# Side chains at the interface of a minibinder and Low temperature requirement C protein

The target is Low temperature requirement C protein from Oenococcus.

Target sequence: MSEHVNYENTVAKLKERHVDLDDIAEIAYHFQLRYLPGLTKQIAMQSVQRVLEKREVQHVVWVALELDRLTEENLINEPLRDVIKEDFGLFGVDELLGNAIATSFGSIGFTGYGYVDNIKPGIIGKLDKIGKTTKGVTTTFIDDVIGGIAAAAGSRLAQKYPKGFVDDAQ

Starting binder sequence: SEAKRRAYEVRARAAGAFEKEAERLLEEGLERAYREAREELLRVLAEVDDEKFKRQMLEDVEDDYDFFRRMLERGKEKAARAR

Modelled complex:
């Protein structure tokens, strides 16, 4: 399967779970703005897209979202199904997958991911509330996937543009 | 151009302050951070002769504030549910 088709499939799977790339870019943008004067949402979006072009990121996203979907459909055996459904506080697999994405551009992404996952900003917070208040909806893995992508996108920007973007502003 | 550079830096610093206050669920602190950032930004923008840039910069800092204000509100709802 071509790399471009894998990217489009990944974006489509996020969209099926009600996540647009703009939602992820918004998180990356607002948390990186203090470090990168002149950062724009378009630049943050480009960074999100670059993260999603990595094959290992794509595969983690596919696994994570499939687990949420199968949990909603009661196609996961016990005891795992209840652990995912209840989103027990010490269940760590979703965080391991989120961190795998977050560090795709270097280990600095680990720190940013932990922060975003704890605070649940933007679309993460909206989905977390829906998953905790709506029967039949599981958002256990998608929250961590979004956080991981946002953290990786931010880490990538900080590494590539350590002085920000102001020199081109006039 | 130097004034525009300073405006970007004011906005970046403000975003850090908004984030800090919102993380700590400090409503009055977030409001004060926004007010102070806007005042500082207006002083810097007084030296900018580009009305479109000025308008956009003020809209951008308000958008930053709104993002963190919504984050604060969700944080308070989460804390209330945990009790």
């Amino acid at each position: 399967m071509s790399e471009h088709v894998n990217y489009e499939n990944t974006v489509a799977k996020l969209k099926e779970r009600h996540v647009d790339l703009d939602d992820i870019a918004e998180i990356a943008y607002h948390f990186q703005l203090r470090y990168l004067p002149g950062l724009t949402k378009q630049i943050a979006m480009q960074s999100v897209q670059r993260v999603l072009e990595k094959r290992e990121v794509q595969h983690v996203v596919w696994v994570a979202l499939e687990l949420d979907r199968l949990t909603e459909e009661n196609l996961i055996n016990e005891p795992l199904r209840d652990v995912i459904k209840e989103d027990f506080g010490l269940f760590g697999v979703d965080e391991l997958l989120g961190n795998a994405i977050a560090t795709s551009f270097g280990s600095i992404g680990f720190t940013g991911y932990g922060y975003v996952d704890n605070i649940k900003p933007g679309i993460i917070g909206k989905l977390d509330k829906i998953g905790k208040t709506t029967k039949g909806v599981t958002t256990t893995f998608i929250d961590d996937v979004i956080g991981g992508i946002a953290a990786a996108a931010g880490s990538r920007l900080a590494q590539k543009y350590p002085k920000g973007f102001v020199d081109d502003a006039q | 151009s130097e004034a525009k550079r300073r405006a970007y830096e004011v906005r970046a610093r403000a975003a850090g302050a908004f984030e800090k206050e919102a993380e700590r669920l400090l409503e009055e602190g977030l409001e004060r951070a926004y007010r102070e950032a806007r005042e500082e930004l207006l002083r810097v923008l007084a030296e900018v002769d580009d009305e479109k840039f000025k308008r956009q910069m003020l809209e951008d800092v308000e958008d930053d504030y709104d993002f963190f204000r919504r984050m604060l509100e969700r944080g308070k709802e989460k804390a209330a549910r945990a009790r």

All structures and binding effects described here are computed predictions, and none has been measured.

## Helix 1 and the surface it faces

What does changing binder A to Y at position 12, together with E to D at position 19, do to the interaction?

It greatly loosens the predicted interaction, so the starting design remains the reference, the best design so far. Binder A12 lies against target R34 and P37. Binder E19 touches target F31, hydrogen-bonds to Y115 and forms a salt bridge with R34. The variant has no reliable bound model. Tyrosine may crowd its site and the shorter aspartate may miss its partners, but their effects cannot be separated.

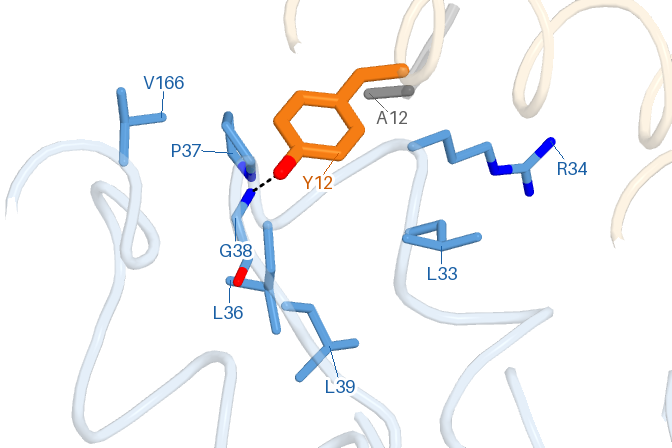
A to Y at position 12, with the old side chain gray, the new one orange and target residues, including R34 and P37, blue. In every panel, a dashed line is a polar contact in that particular model; the description keeps to bonds found in a majority of the models.

Which bin fits E to H at binder position 23: stronger binder, weaker binder or no change?

A much weaker binder is predicted, and the reference stays. Binder E23 rests on target Y115 and I119. Histidine substitutes a mostly neutral ring for the negative charge, but the variant cannot be placed with confidence, so contacts do not explain the loss.

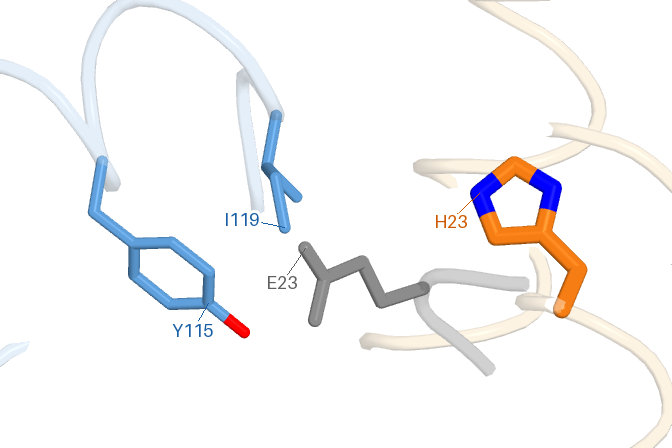
E to H at position 23, laid onto the earlier design's pose beside target Y115 and I119.

Where does the variant with Y to L at position 8 stand relative to the reference?

It is far ahead in predicted binding and becomes the reference. Binder L8 touches target G38 and V166, just as the tyrosine does. Elsewhere, binder E9 gains contact with target P37, while binder F67 loses contact with target P121. Since the partners at position 8 are unchanged, a plausible inference is that the smaller, nonpolar leucine fits them better and lets the helix settle.

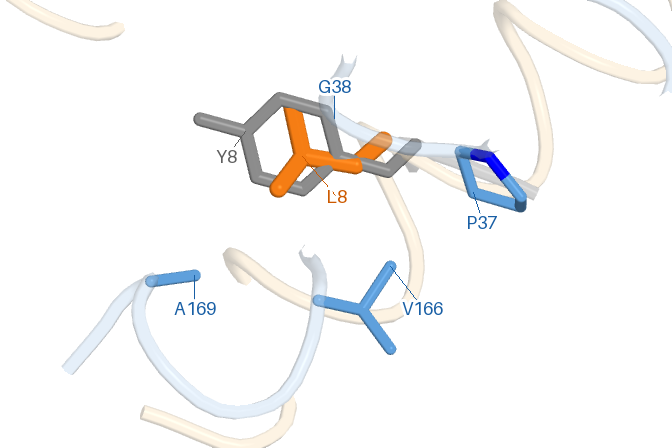
Y to L at position 8, with target P37, G38, V166 and A169.

How do A to Y at position 15 and G to V at position 16 together affect the interaction?

They loosen it sharply in the prediction, and neither is kept. Binder A15 sits against target L33, and binder G16 only grazes target R34. No dependable arrangement emerges for the variant. Both replacements add bulk where helix 1 passes close to the target, so either might hold the surfaces apart.

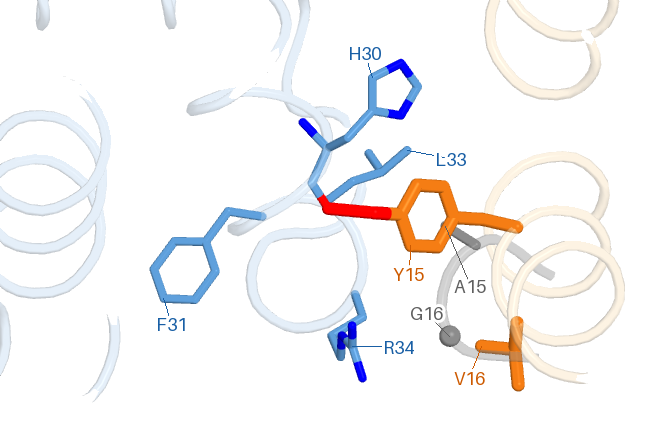
A to Y at position 15 and G to V at position 16, with target H30, F31, L33 and R34.

## Position 23 and the charged contacts

With L8 in place, does E to H at position 23 give a stronger binder, a weaker binder or no change?

It gives a weaker predicted binder and is set aside. In this reference, binder E23 both touches and hydrogen-bonds to target Y115. H23 lies against target Y115 and I119 without that bond, and binder F67 regains target P121. The added packing apparently fails to repay the lost polar contact.

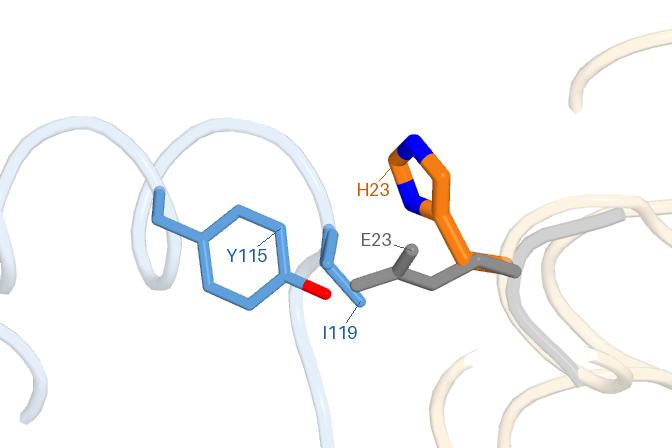
E to H at position 23, next to target Y115 and I119.

Where do E to R at position 23 and R to E at position 70 leave the binder relative to the reference?

They leave it far behind in computed binding, and both are dropped. Binder R23 still touches target Y115 but makes no hydrogen bond to it. On helix 3, position 70 trades a salt bridge with target E26 for one with target K126, and binder F67 again reaches target P121. Either charge reversal could be responsible, and a new salt bridge evidently does not guarantee a gain.

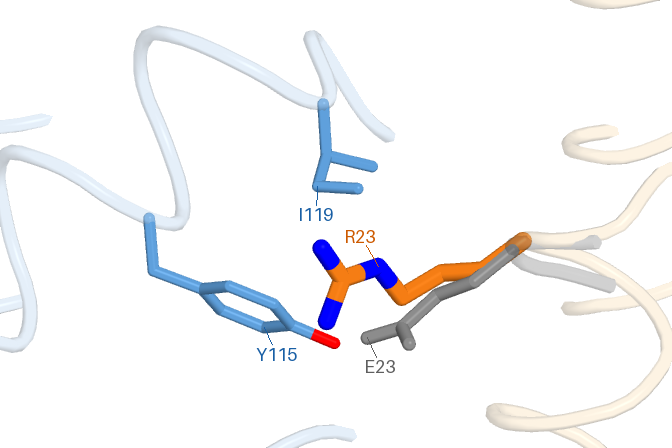
E to R at position 23, with target Y115 and I119.

What happens to the interaction when K to D at position 20 accompanies E to H at position 23?

The modelled interaction tightens, and both replacements join L8 in the new reference. Binder K20 has no consistent partner, whereas D20 forms a salt bridge with target R34. H23 again gives up the hydrogen bond to target Y115 while touching Y115 and I119. Binder K78 gains a hydrogen bond to the backbone of target N118, and binder R70 loses its bridge to target E26.

Because H23 alone is unfavorable on the same background, the difference points to D20. The likely reason is that an acid complements target R34, where lysine offers a like charge.

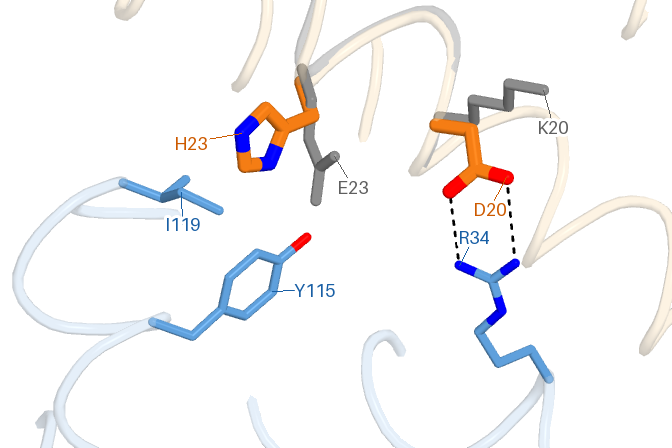
K to D at position 20 and E to H at position 23, with target R34, Y115 and I119.

## The two ends of helix 1

Do R to W at position 5 and R to G at position 11 make a stronger binder, a weaker one or no change?

The pair makes a far weaker predicted binder and is not retained. Binder R5 leans on target V166, while binder R11 hydrogen-bonds to target Y29 and touches L33. The variant's placement is uncertain. Glycine cannot supply those side-chain contacts and may destabilize the helix, although the bulky tryptophan could also contribute.

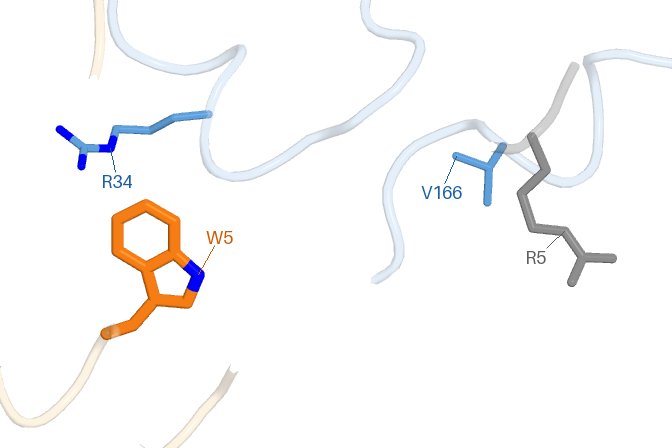
R to W at position 5, overlaid on the earlier design's pose with target R34 and V166.

How does the variant with K to N at position 4 compare with the reference?

It is predicted to fall far behind, so K4 stays. This lysine touches target A169, and the variant yields no trustworthy complex. Asparagine is shorter and less suited to a helix, which may matter, but the known contact hardly explains so large a loss.

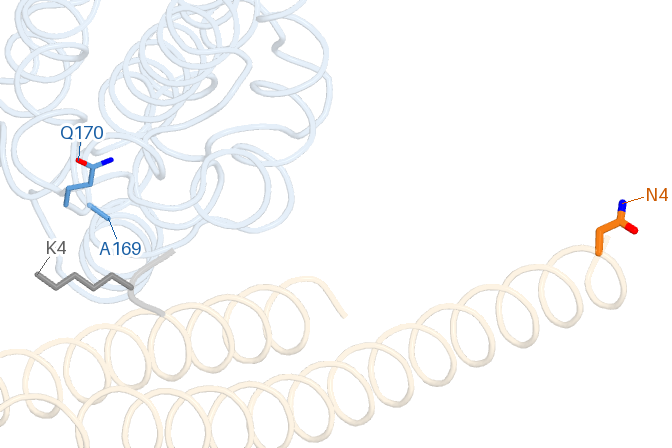
K to N at position 4, laid onto the earlier design's pose near target A169 and Q170.

What does H to L at position 23 do to the interaction?

It is expected to loosen it greatly, and H23 remains. Histidine lies against target Y115 and I119, which might seem good partners for leucine, yet the variant has no well-defined binding mode. The site may want some polarity or a particular shape in addition to nonpolar contact.

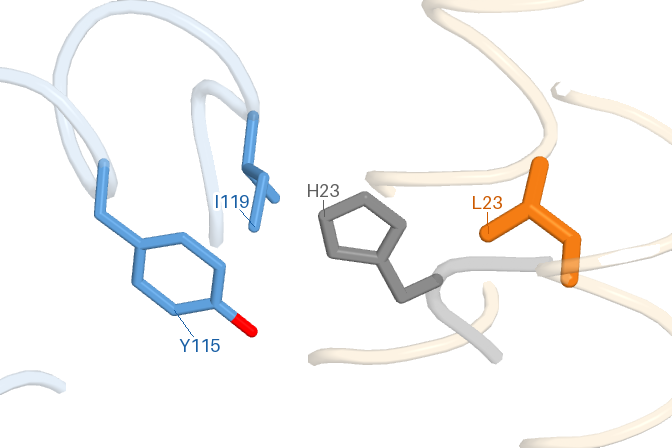
H to L at position 23, superimposed on the earlier design's pose with target Y115 and I119.

Which bin takes R to Y at position 5 combined with R to V at position 11: stronger, weaker or unchanged?

Predicted binding is much weaker, and both arginines stay. In the reference, R5 meets target V166 and R11 meets target Y29 and L33, but the new contacts cannot be assigned. Valine, like glycine, lacks the reach and polar group to bond with target Y29. That could explain both double replacements here, though neither isolates position 11 from position 5.

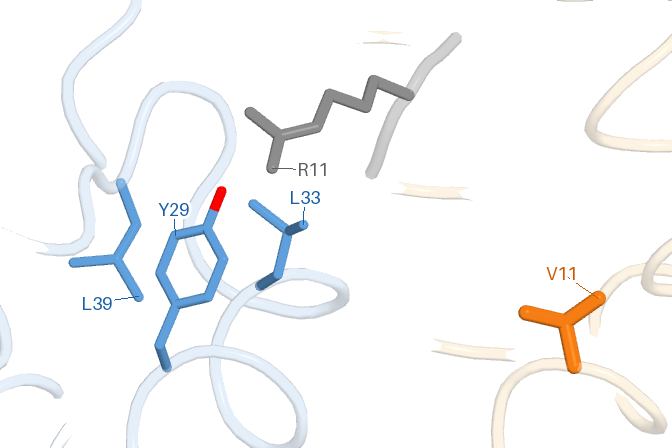
R to V at position 11, laid onto the earlier design's pose with target Y29, L33 and L39.

Where does S to A at position 1 put the binder relative to the reference?

It puts it far behind in the prediction and is discarded. Binder S1, in the loop before helix 1, only brushes target Q170, and the variant cannot be positioned reliably. The contacts do not explain why removing a hydroxyl costs so much.

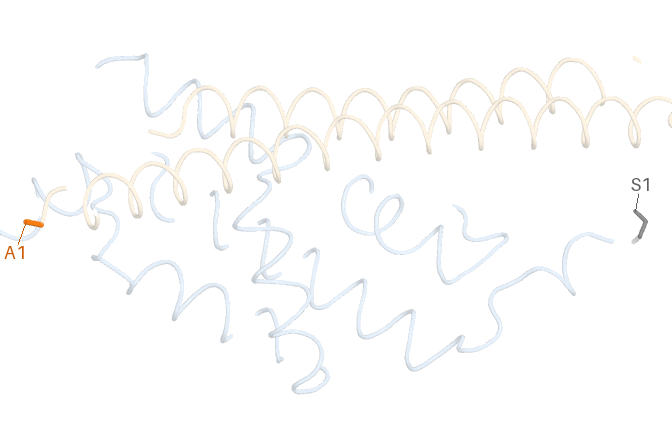
S to A at position 1, overlaid on the earlier design's pose, with no target residue close enough to draw.

## Helix 3 and its partners

How does D to I at position 64 alter the interaction?

It loosens the computed interaction severely, and the reference holds. Binder D64 rests against target H30 and hydrogen-bonds to it. Although no firm model of the variant is available, isoleucine's side chain cannot make that bond and may deprive the histidine of a polar partner.

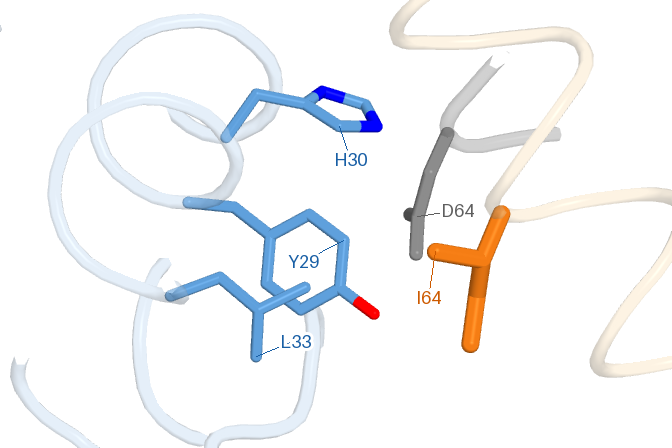
D to I at position 64, laid onto the earlier design's pose with target Y29, H30 and L33.

Is the binder stronger, weaker or unchanged with D to S at position 64?

It is predicted to be far weaker, so D64 is kept. The bound arrangement is again uncertain. Serine can form hydrogen bonds, but it is shorter than aspartate and uncharged. Together, the two variants suggest that target H30 favors the reach or charge of a carboxylate.

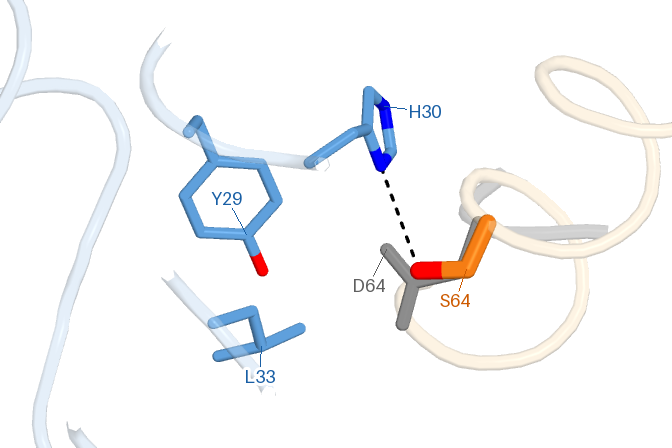
D to S at position 64, with target Y29, H30 and L33.

Where does the variant with R to M at position 74 stand against the reference?

It stands far behind in modelled binding and is not adopted. Binder R74 touches target G125 and K126, whereas M74 keeps only G125. Binder H23 also loses contact with target Y115. The shorter, uncharged side chain may therefore change how both helices sit on the target.

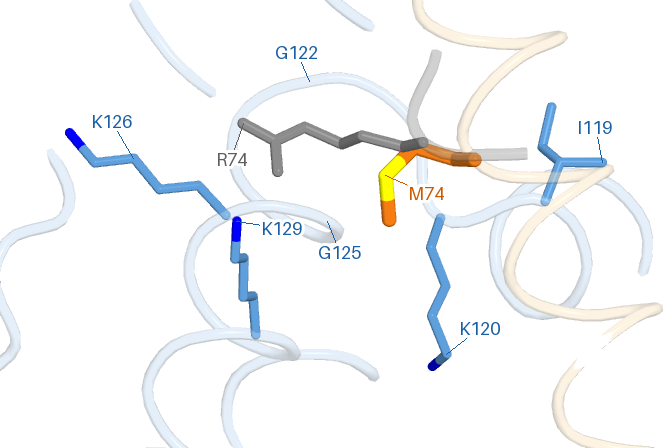
R to M at position 74, with target residues including I119, G125, K126 and K129.

What do R to Y at position 11 and F to M at position 67 jointly do to the interaction?

They greatly loosen the predicted interaction, and neither carries forward. Binder F67 lies against target E26, H30 and F31, while R11, on helix 1, engages target Y29 and L33. The variant gives no convincing complex. Flexible methionine may cover the target's rings less well than phenylalanine, but the loss of R11 could equally be responsible.

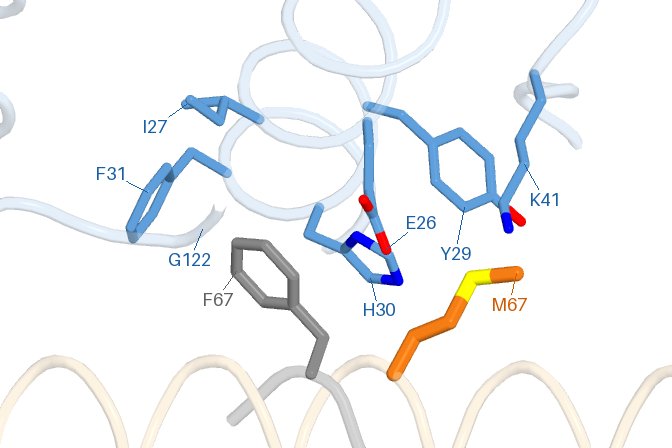
F to M at position 67, laid onto the earlier design's pose with target residues including E26, H30 and F31.

## Position 19 beside target R34

Does E to K at position 19 count as stronger binding, weaker binding or no change?

It counts as weaker predicted binding, and E19 stays. Lysine preserves the packing against target F31 and Y115, but loses the hydrogen bond to Y115 and puts a positive charge beside R34 in place of a salt bridge. Binder H23 gains a hydrogen bond to target Y115. Repulsion probably drives the loss, perhaps softened by that bond and the retained packing.

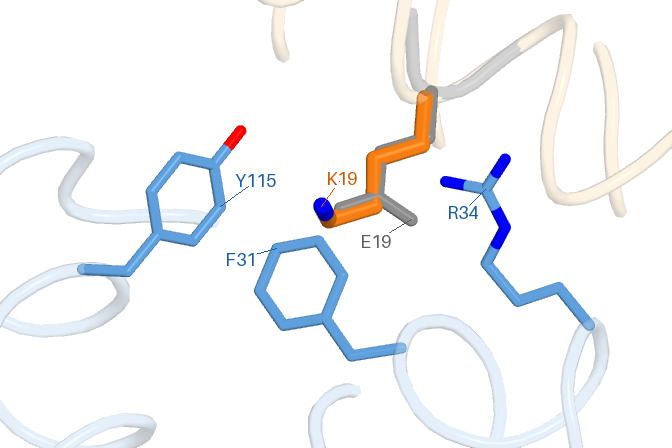
E to K at position 19, with target F31, R34 and Y115.

## The whole interface

The best design carries Y to L at position 8, K to D at position 20 and E to H at position 23. It is predicted to bind far better than the starting design, and its interface is modelled with confidence.

Final binder sequence: SEAKRRALEVRARAAGAFEDEAHRLLEEGLERAYREAREELLRVLAEVDDEKFKRQMLEDVEDDYDFFRRMLERGKEKAARAR

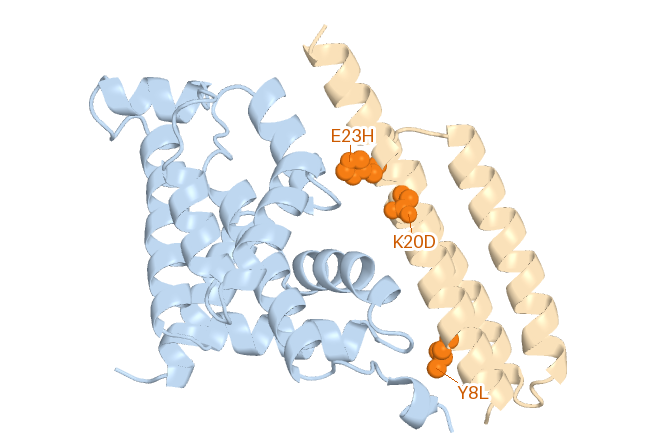
The final complex, with the target pale blue, the binder pale orange and side chains that differ from the start as orange spheres.

On helix 1, the predictions favor leucine over tyrosine at position 8, against target G38 and V166, and acids at positions 19 and 20 around target R34. Small residues at 12, 15 and 16 and arginines at 5 and 11 also appear preferred, though that evidence comes only from paired replacements. Position 23 depends on context: histidine is carried along with D20 and does far better than leucine there, but trails glutamate when introduced alone.

On helix 3, the predictions favor aspartate at 64 for target H30 and arginine at 74 for target G125 and K126. Binder F67, F68 and M71 form a nonpolar patch around target F31. Binder E77 and R81 pair with target K129 and D128, respectively, and binder K78 bonds to the backbone of target N118. These patch and edge residues are not tested individually.

The predictions argue against a positive charge at 19, added bulk where helix 1 runs close to the target, and removal of the hydrogen-bond partners of target Y29 and H30. They also favor keeping binder S1 and K4, for reasons the contacts leave unclear.